# Reading a nanobody interface, side chain by side chain

Let's begin with a tryptophan. It sits in a helix of our target, a nucleotidyltransferase family protein from Trichlorobacter, and offers a broad ring for a nanobody to lean on. Every structure and outcome here comes from a structural model: plausible predictions, but none checked by experiment.

The target sequence is: MSSGTAIPLLDLRPHDREELQRILQQHLSGYTVWAFGSRVTGSHKPYSDLDLVIVTEQPLSLEQMASLREVFDESDLSIRVDLVDWATTSDSFRRVILQRYLVVQDRIVVK

The starting nanobody is: QVQLVESGGGLVQPGRSLRLSCAASGYDISLAAVAWYRQAPGKQRELVASIVLNSWTFYADSVKGRFTISRDNGKNTVYLQMNSLKPEDTAVYYCNVNGPYYWGQGTQVTVSS

Structure prediction before any mutation:
């Protein structure tokens, strides 16, 4: 994996880190995904949700989002994942995310 | 290896303009958020401007209307055009890519009479 992702910097159990990487690659390979929220600021509890935003230019369909939420819900992750679609959230929330986030997947990088 | 090189800082009088550049290598800036942060002596580093993908630009309230972030993907370079500079804009300006992971070394901007 090329540098530029920060999954190792997230405070996750090793199994959860591996499962997250697998899901992102299999179901979100065409998207950049960021982590934000308490696990990035360091204010989280051991069982806090993992907040992820899919960095989209166009909104994902309701069907795509529902499917993705189900993938995470049915996964082997020990924590819940809260998914946000960048294109549909508010400008005020985007500003909050931009204050502190980690890139957990870059979409395919062309040199 | 990702490298970010800022340039364009300097000493200017209030009301003047500067254009900062950040040339990136080893990373395609079109695929991520790119940002300018600044840090004045004794203060926390603050987000000044960010551009996400092709369409979302964000500005701190203190610079809105005066600063413009832009990007030239062909040159893999991000810019900050700073107009109507004020003494309060005095800081080291940092280019940032990929959240806290990649930072430039900073360029000093000093606005004083």
């Amino acid at each position: 994996m090329s540098s530029g992702t920060a999954i190792p910097l997230l405070d996750l159990r090793p199994h959860d880190r591996e499962e997250l990487q697998r899901i992102l690659q299999q179901h979100l390979s065409g998207y950049t995904v960021w982590a934000f929220g308490s696990r990035v600021t360091g204010s989280h509890k051991p069982y806090s949700d993992l907040d992820l935003v899919i960095v989209t230019e166009q909104p994902l369909s309701l069907e795509q989002m529902a499917s993705l939420r189900e993938v995470f819900d049915e996964s082997d992750l020990s924590i819940r994942v809260d998914l946000v679609d960048w294109a549909t959230t508010s400008d005020s929330f985007r500003r909050v995310i931009l204050q502190r986030y980690l890139v957990v997947q870059d979409r395919i990088v062309v040199k | 290896q990702v490298q970010l090189v800022e340039s364009g800082g300097g000493l200017v009088q209030p009301g003047r303009s500067l254009r900062l550049s950040c040339a990136a290598s080893g990373y395609d800036i079109s695929l991520a958020a790119v940002a300018w942060y600044r840090q004045a002596p004794g203060k926390q580093r603050e987000l000044v401007a960010s551009i996400v993908l092709n369409s979302w630009t964000f500005y701190a309230d203190s610079v809105k209307g005066r600063f413009t972030i832009s990007r030239d993907n062909g040159k893999n370079t991000v810019y900050l055009q700073m107009n109507s500079l004020k003494p309060e804009d005095t800081a080291v300006y940092y280019c940032n890519v990929n959240g806290p992971y990649y930072w430039g070394q900073g360029t000093q901007v000093t606005v004083s009479s």

Numbering runs sequentially along each chain, without an antibody scheme. Our tryptophan is Trp86, which forms a hydrophobic patch with the target's Trp34 and Leu98. The binder covers it with Val52, Trp56 and Phe58 from CDR2, the second of its three binding loops. In CDR1, binder Tyr27 hydrogen-bonds to target Asp106, while CDR3 lies against target Gly4 and the stretch from Tyr101 to Val103. This design is our first running best.

## 1. Two leucines

We change Leu31→Arg in CDR1 and Leu53→Gly in CDR2, and get a large predicted loss. Binder Leu31 rests on target Val109, and Leu53 on target Val55 and Glu57; the variant has no reliable placement. Trading one greasy side chain for a charge and deleting another probably costs packing.

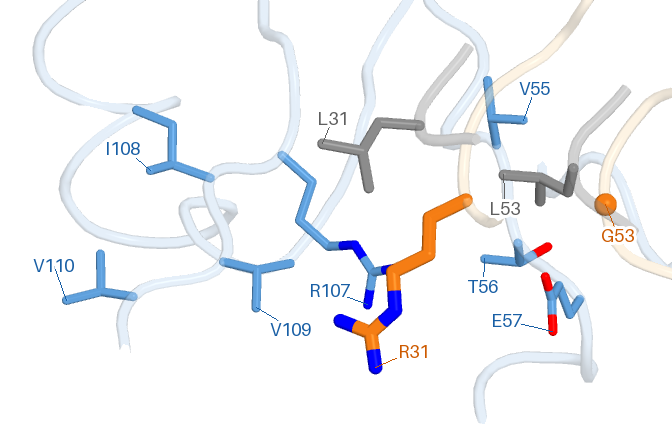
Leu31→Arg and Leu53→Gly near target Val55, Glu57 and Val109, with old side chains gray, new ones orange and target residues blue. These views use one predicted model apiece and draw its polar contacts as dashes; only those that persist from model to model count as bonds in the text.

## 2. Along CDR1

Ser30→Gln with Ala33→Ile also brings a large predicted loss. Binder Ser30 has no lasting contact, but Ala33 sits against target Trp34. The model cannot place the variant with confidence, perhaps because branched isoleucine crowds a spot that fits a methyl group.

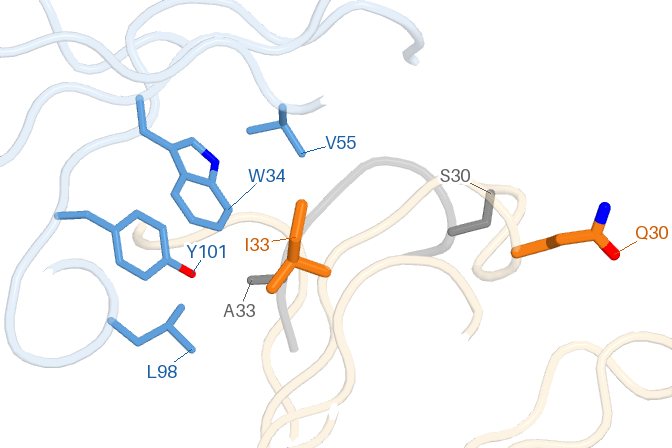
Ala33→Ile and Ser30→Gln, with target Trp34, Val55 and Leu98.

## 3. Positions 56 and 99

Trp56→Tyr in CDR2 and Gly99→Arg in CDR3 give a predicted gain. Like the tryptophan, binder Tyr56 touches target Trp86 and Arg94, but it exchanges Glu57 and Ala87 for Leu98 and Asp91. It also hydrogen-bonds to Asp91, a natural partner for a hydroxyl.

Binder Gly99 offers only a backbone hydrogen bond to target Tyr101. Arginine instead bonds to the backbone of target Ser3 and Gly4, lies against Gly4 and Val103, and forms a salt bridge with Asp106. The binder shifts, and its Phe58 leaves target Trp86 and Arg94. Either change could be responsible, and both enter the running best.

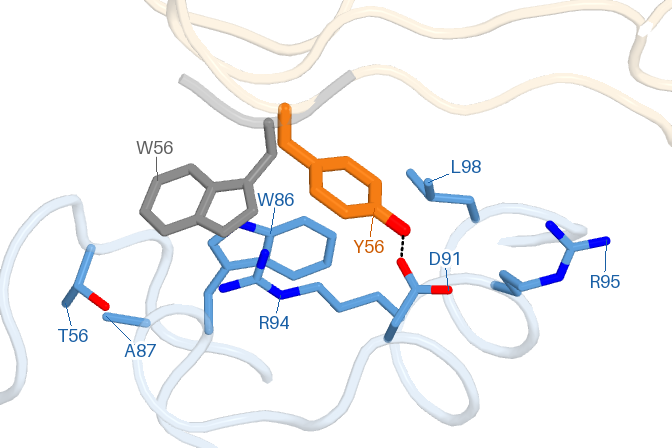
Trp56→Tyr among target Trp86, Asp91, Arg94 and Leu98.

## 4. One hydroxyl in, one out

With Val52→Thr and Tyr56→Phe, the predicted loss is large. No dependable pose emerges, so we reason from the old contacts. Threonine would put a polar group against target Trp34, Trp86 and Leu98, while phenylalanine cannot hydrogen-bond to target Asp91.

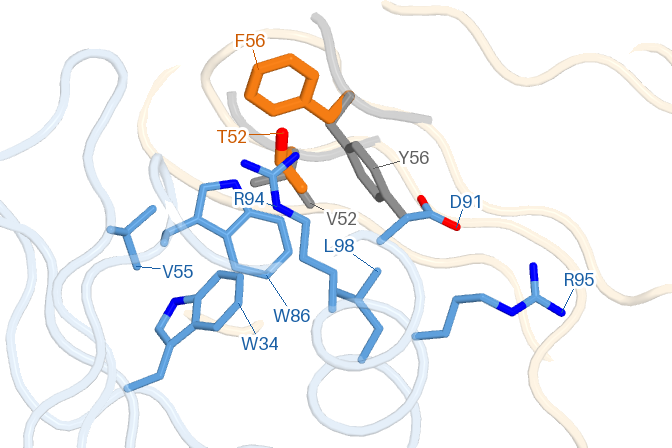
Tyr56→Phe and Val52→Thr laid onto the earlier pose, near target Trp34, Trp86 and Asp91.

## 5. Neighboring pairs in two loops

Val52→Tyr, Leu53→Gly, Arg99→His and Pro100→Met together produce a large predicted loss. In a shifted pose, binder Tyr52 keeps valine's three hydrophobic partners, but Gly53 lets go of target Val55 and Glu57. Binder His99 merely rests on target Tyr101, without arginine's hydrogen bonds or salt bridge, and position 100 only grazes the target either way. The contacts point toward 53 and 99, without proving it.

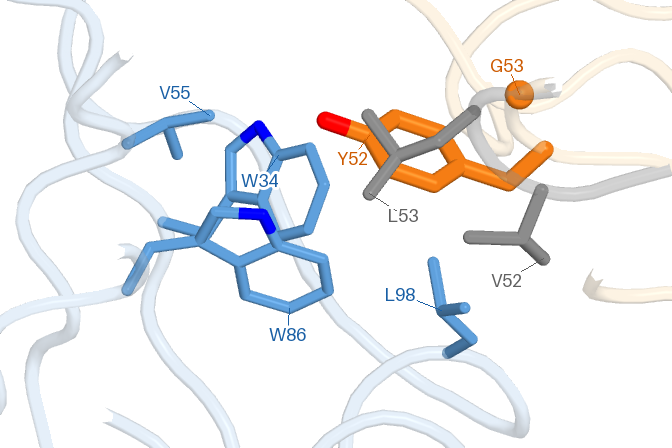
Val52→Tyr and Leu53→Gly near target Trp34, Val55 and Trp86, with the old binder laid onto the new pose.

## 6. Two rings and two glycines

Next come Ser55→Gly, Tyr56→Phe, Phe58→Tyr and Arg99→Gly, for a large predicted loss. The pose becomes uncertain. In the running best, Ser55 has no steady partner, and Phe58 lies on target Arg95 and Leu98. The likelier costs are at 56 and 99, where the groups that engage target Asp91 and Asp106 both disappear.

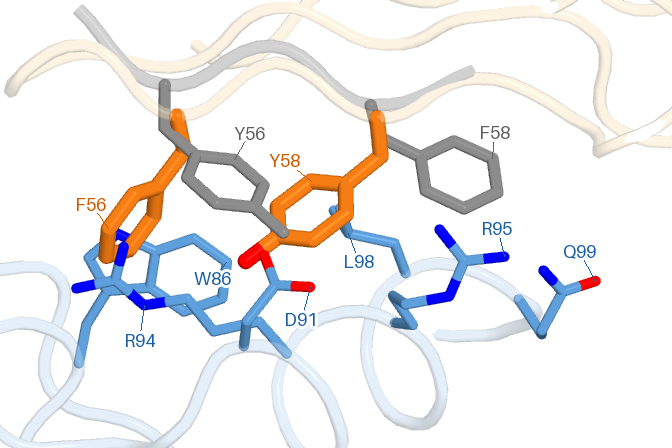
Tyr56→Phe and Phe58→Tyr laid onto the earlier pose, beside target Asp91, Arg95 and Gln99.

## 7. CDR2 and position 99

Asn54→Leu, Thr57→Leu, Phe58→Tyr and Arg99→Asn yield a predicted gain. Where binder Asn54 only brushes target Glu57, leucine settles against it and hydrogen-bonds through its own backbone. Position 57 has no steady contact before or after. Binder Tyr58 stays on target Arg95 and Leu98 and adds a hydrogen bond to Gln99.

Binder Asn99 gives up the salt bridge, but lies against target Tyr101, bonds to its backbone, and pairs backbone to backbone with target Val103. A shorter side chain may let the loop approach that strand. As the pose shifts, binder Tyr27 picks up target Ile108, though binder Asn98 leaves target Tyr101. We cannot single out one change, and all four join the running best.

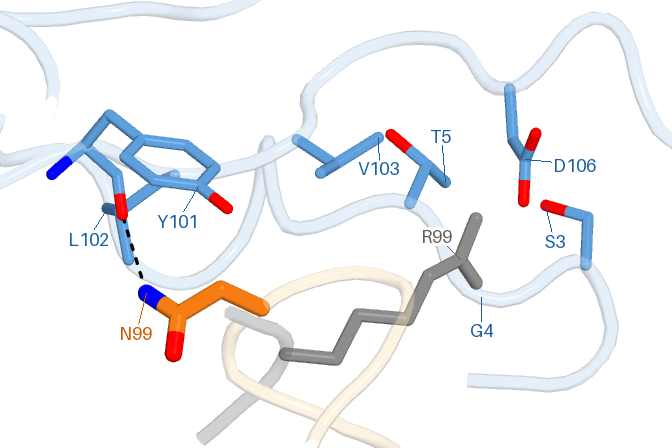
Arg99→Asn with target Gly4, Tyr101, Val103 and Asp106.

## 8. Both ends of CDR2

Leu53→Asn plus Tyr59→Trp means a large predicted loss. Binder Leu53 now covers target Val55, Thr56 and Glu57, and binder Tyr59 bonds through its backbone to target Arg95. The variant finds no convincing pose. Tryptophan could in principle keep a backbone bond, so suspicion leans toward the polar asparagine.

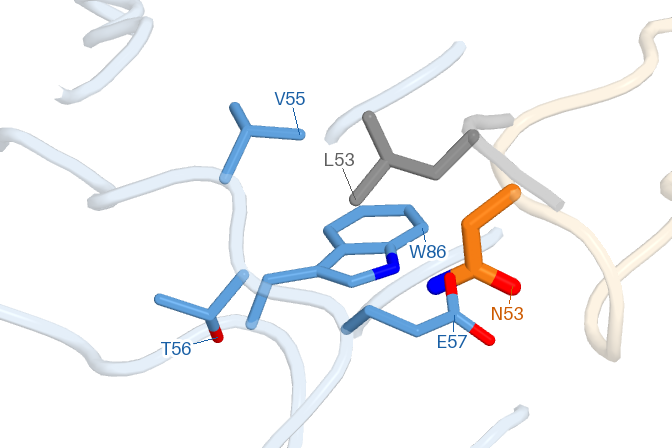
Leu53→Asn laid onto the earlier pose, near target Val55, Thr56 and Glu57.

## 9. Around an aspartate

Changing Tyr27→Leu and Asn98→His leads to a large predicted loss. Binder Tyr27 hydrogen-bonds to target Asp106 and spans Ile108 and Val110; leucine keeps only Ile108. In CDR3, His98 preserves asparagine's contacts with target Val103 and Asp106, but drops the bond to the Gly4 backbone. Both changes thin the interface, and both may contribute.

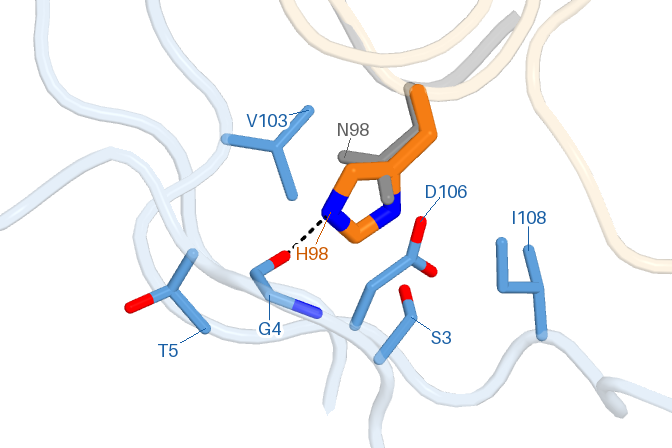
Asn98→His among target Gly4, Val103 and Asp106.

## 10. The CDR3 asparagines

For Asn98→Val with Asn99→Tyr, the model predicts a large loss. It offers no trustworthy pose. The two asparagines hydrogen-bond to target Asp106 and the backbone of Gly4, Tyr101 and Val103. Compact amides seem suited to this polar surface in a way that valine and a bulky ring may not be.

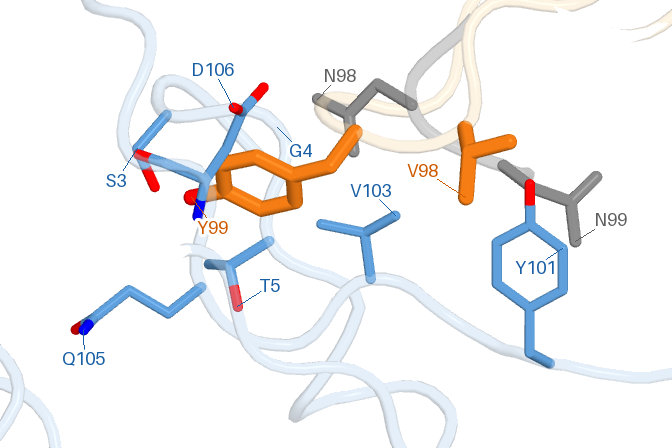
Asn99→Tyr and Asn98→Val laid onto the earlier pose, with target Gly4, Tyr101 and Val103.

## 11. Charge and size

Leu54→Arg, Tyr56→Trp, Asn98→Leu and Pro100→Asp add up to a large predicted loss. Arginine might look attractive beside target Glu57, but no firm pose supports that idea. Meanwhile, the binder loses the hydroxyl facing target Asp91 and the amide facing Asp106, and puts a charge where its proline meets target Leu9 and Leu102.

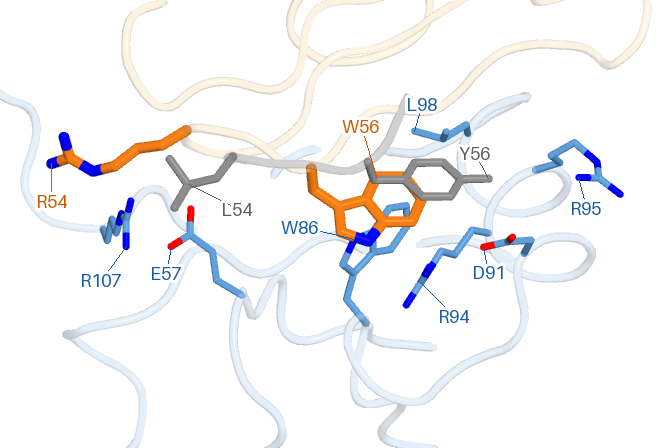
Tyr56→Trp and Leu54→Arg near target Glu57, Trp86 and Asp91.

## 12. Facing the tryptophans

Now take Gly26→Gln, Ala33→Leu, Val52→Leu and Tyr56→Met: a large predicted loss. The placement is unresolved. Binder Gly26 only skims target Val110, but Ala33 and Val52 both meet target Trp34, where two leucines may be too bulky. Methionine also lacks the ring and hydroxyl that engage target Trp86 and Asp91.

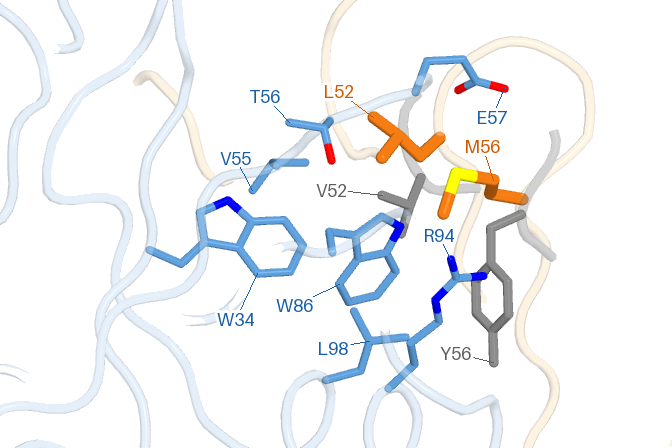
Tyr56→Met and Val52→Leu laid onto the earlier pose, by target Trp34, Trp86 and Leu98.

## 13. An indole and a proline

Tyr27→Trp and Val52→Pro come out as a large predicted loss. Without a credible pose, we can only infer why. Tryptophan may not reproduce tyrosine's bond to target Asp106, and proline may distort the backbone where CDR2 meets the hydrophobic patch.

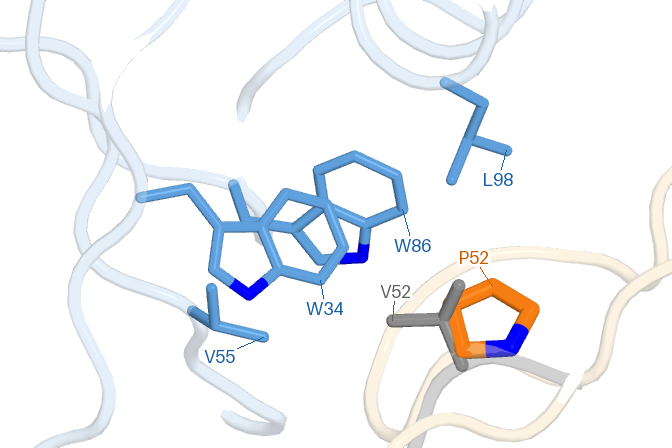
Val52→Pro laid onto the earlier pose, facing target Trp34, Trp86 and Leu98.

## 14. Three tyrosines and a serine

After Tyr27→Ser, Ser55→Thr, Tyr58→Ser and Tyr101→Arg, we see a large predicted loss. Binder Ser27 no longer reaches the target, and Thr55 loses serine's hydrogen bond to target Glu57. Binder Ser58 leaves target Leu98 and Gln99 and hardly reaches Arg95. The binder's own Tyr101 lies along target Gly4, Thr5 and Ala6, bonding to the Thr5 backbone, whereas arginine finds no steady partner. Losing so much aromatic surface is the likely explanation.

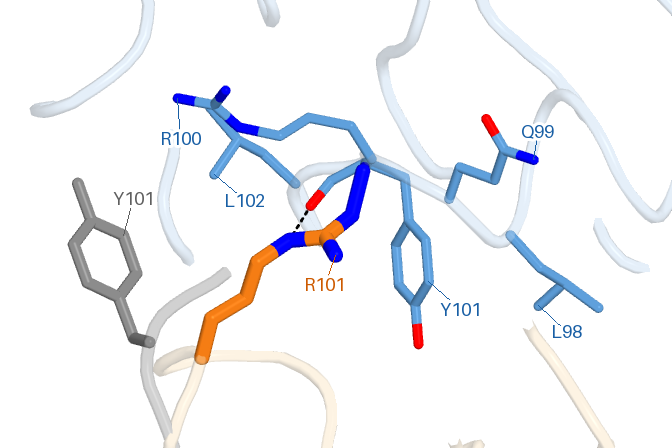
Binder Tyr101→Arg with target Leu98 through Leu102, the old binder laid onto the new pose.

## 15. Aliphatic side chains

The variant with Tyr27→Ile, Asp28→Val, Val52→Ile and Ser55→Leu shows a large predicted loss. It cannot be placed reliably. Binder Asp28 scarcely meets target Ile108, but the hydroxyls at 27 and 55 serve target Asp106 and Glu57, and hydrocarbons cannot replace those bonds. Isoleucine at 52 may also crowd the tryptophans.

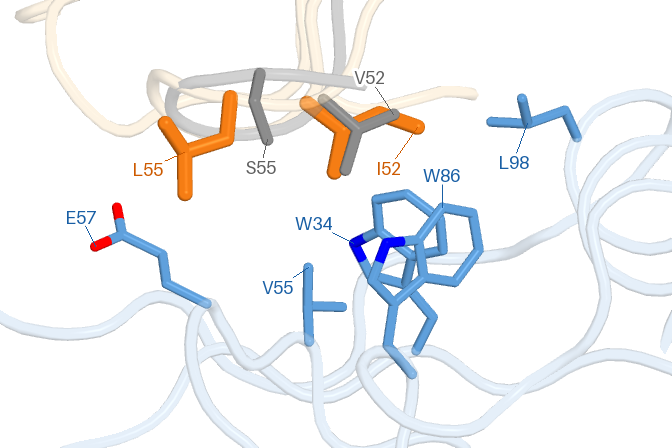
Val52→Ile and Ser55→Leu near target Trp34, Glu57 and Trp86.

## 16. Tyrosines in CDR2 and CDR3

Pair Tyr56→Phe with Tyr101→Asn, and the prediction is a large loss. Again the pose is in doubt. The binder sheds its hydroxyl for target Asp91 and its ring along target Gly4 to Ala6. Phe56 has now appeared in three losing variants, which is suggestive, although it never comes alone.

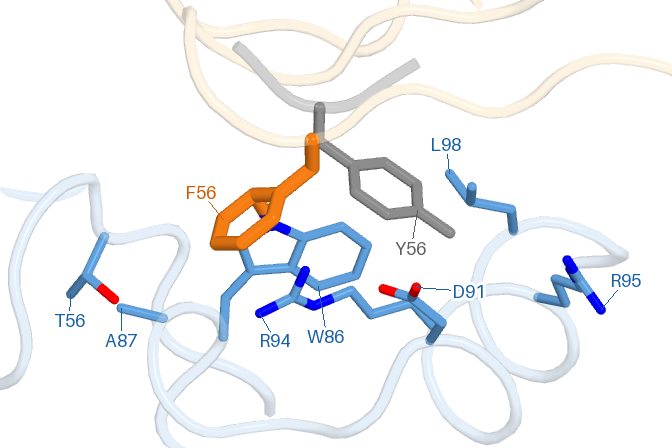
Tyr56→Phe beside target Trp86, Asp91 and Arg94.

## 17. Positions 27 and 99

Tyr27→His and Asn99→Leu result in a large predicted loss. Histidine keeps the hydrogen bond to target Asp106 but not the packing on Ile108 and Val110. Leucine keeps the packing on target Tyr101 but not the bonds to the target's backbone. Binder Tyr58 and Tyr101 lose hydrogen bonds too. Each changed position seems to need packing and bonding together.

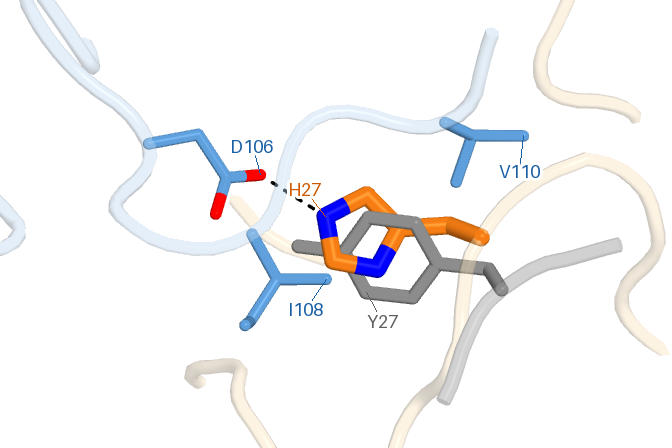
Tyr27→His with target Asp106, Ile108 and Val110.

## What this target wants

The best design is variant 7, a large predicted gain over the start. It carries Asn54→Leu, Trp56→Tyr, Thr57→Leu, Phe58→Tyr and Gly99→Asn.

Its sequence is: QVQLVESGGGLVQPGRSLRLSCAASGYDISLAAVAWYRQAPGKQRELVASIVLLSYLYYADSVKGRFTISRDNGKNTVYLQMNSLKPEDTAVYYCNVNNPYYWGQGTQVTVSS

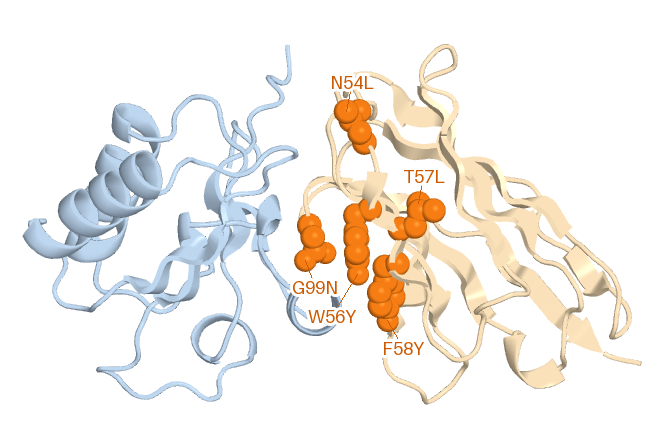
The whole final complex, with the target pale blue, the binder pale orange and side chains that differ from the start as orange spheres.

Every variant combines changes, so preferences at single positions remain inferences. At the hydrophobic patch, the predictions favor small nonpolar side chains, binder Ala33 and Val52, with Leu53 alongside on target Val55.

Around that patch they favor tyrosines that both pack and hydrogen-bond: binder 27 to target Asp106, 56 to Asp91, 58 to Gln99, and 101 to the Thr5 backbone. In CDR3, they favor asparagines at 98 and 99 that bond to the target's backbone, though arginine at 99 also features in a gain.

The predictions argue against extra bulk or polarity facing target Trp34, against stripping the tyrosines of their rings or hydroxyls, and against putting hydrocarbons where an amide meets the target's backbone.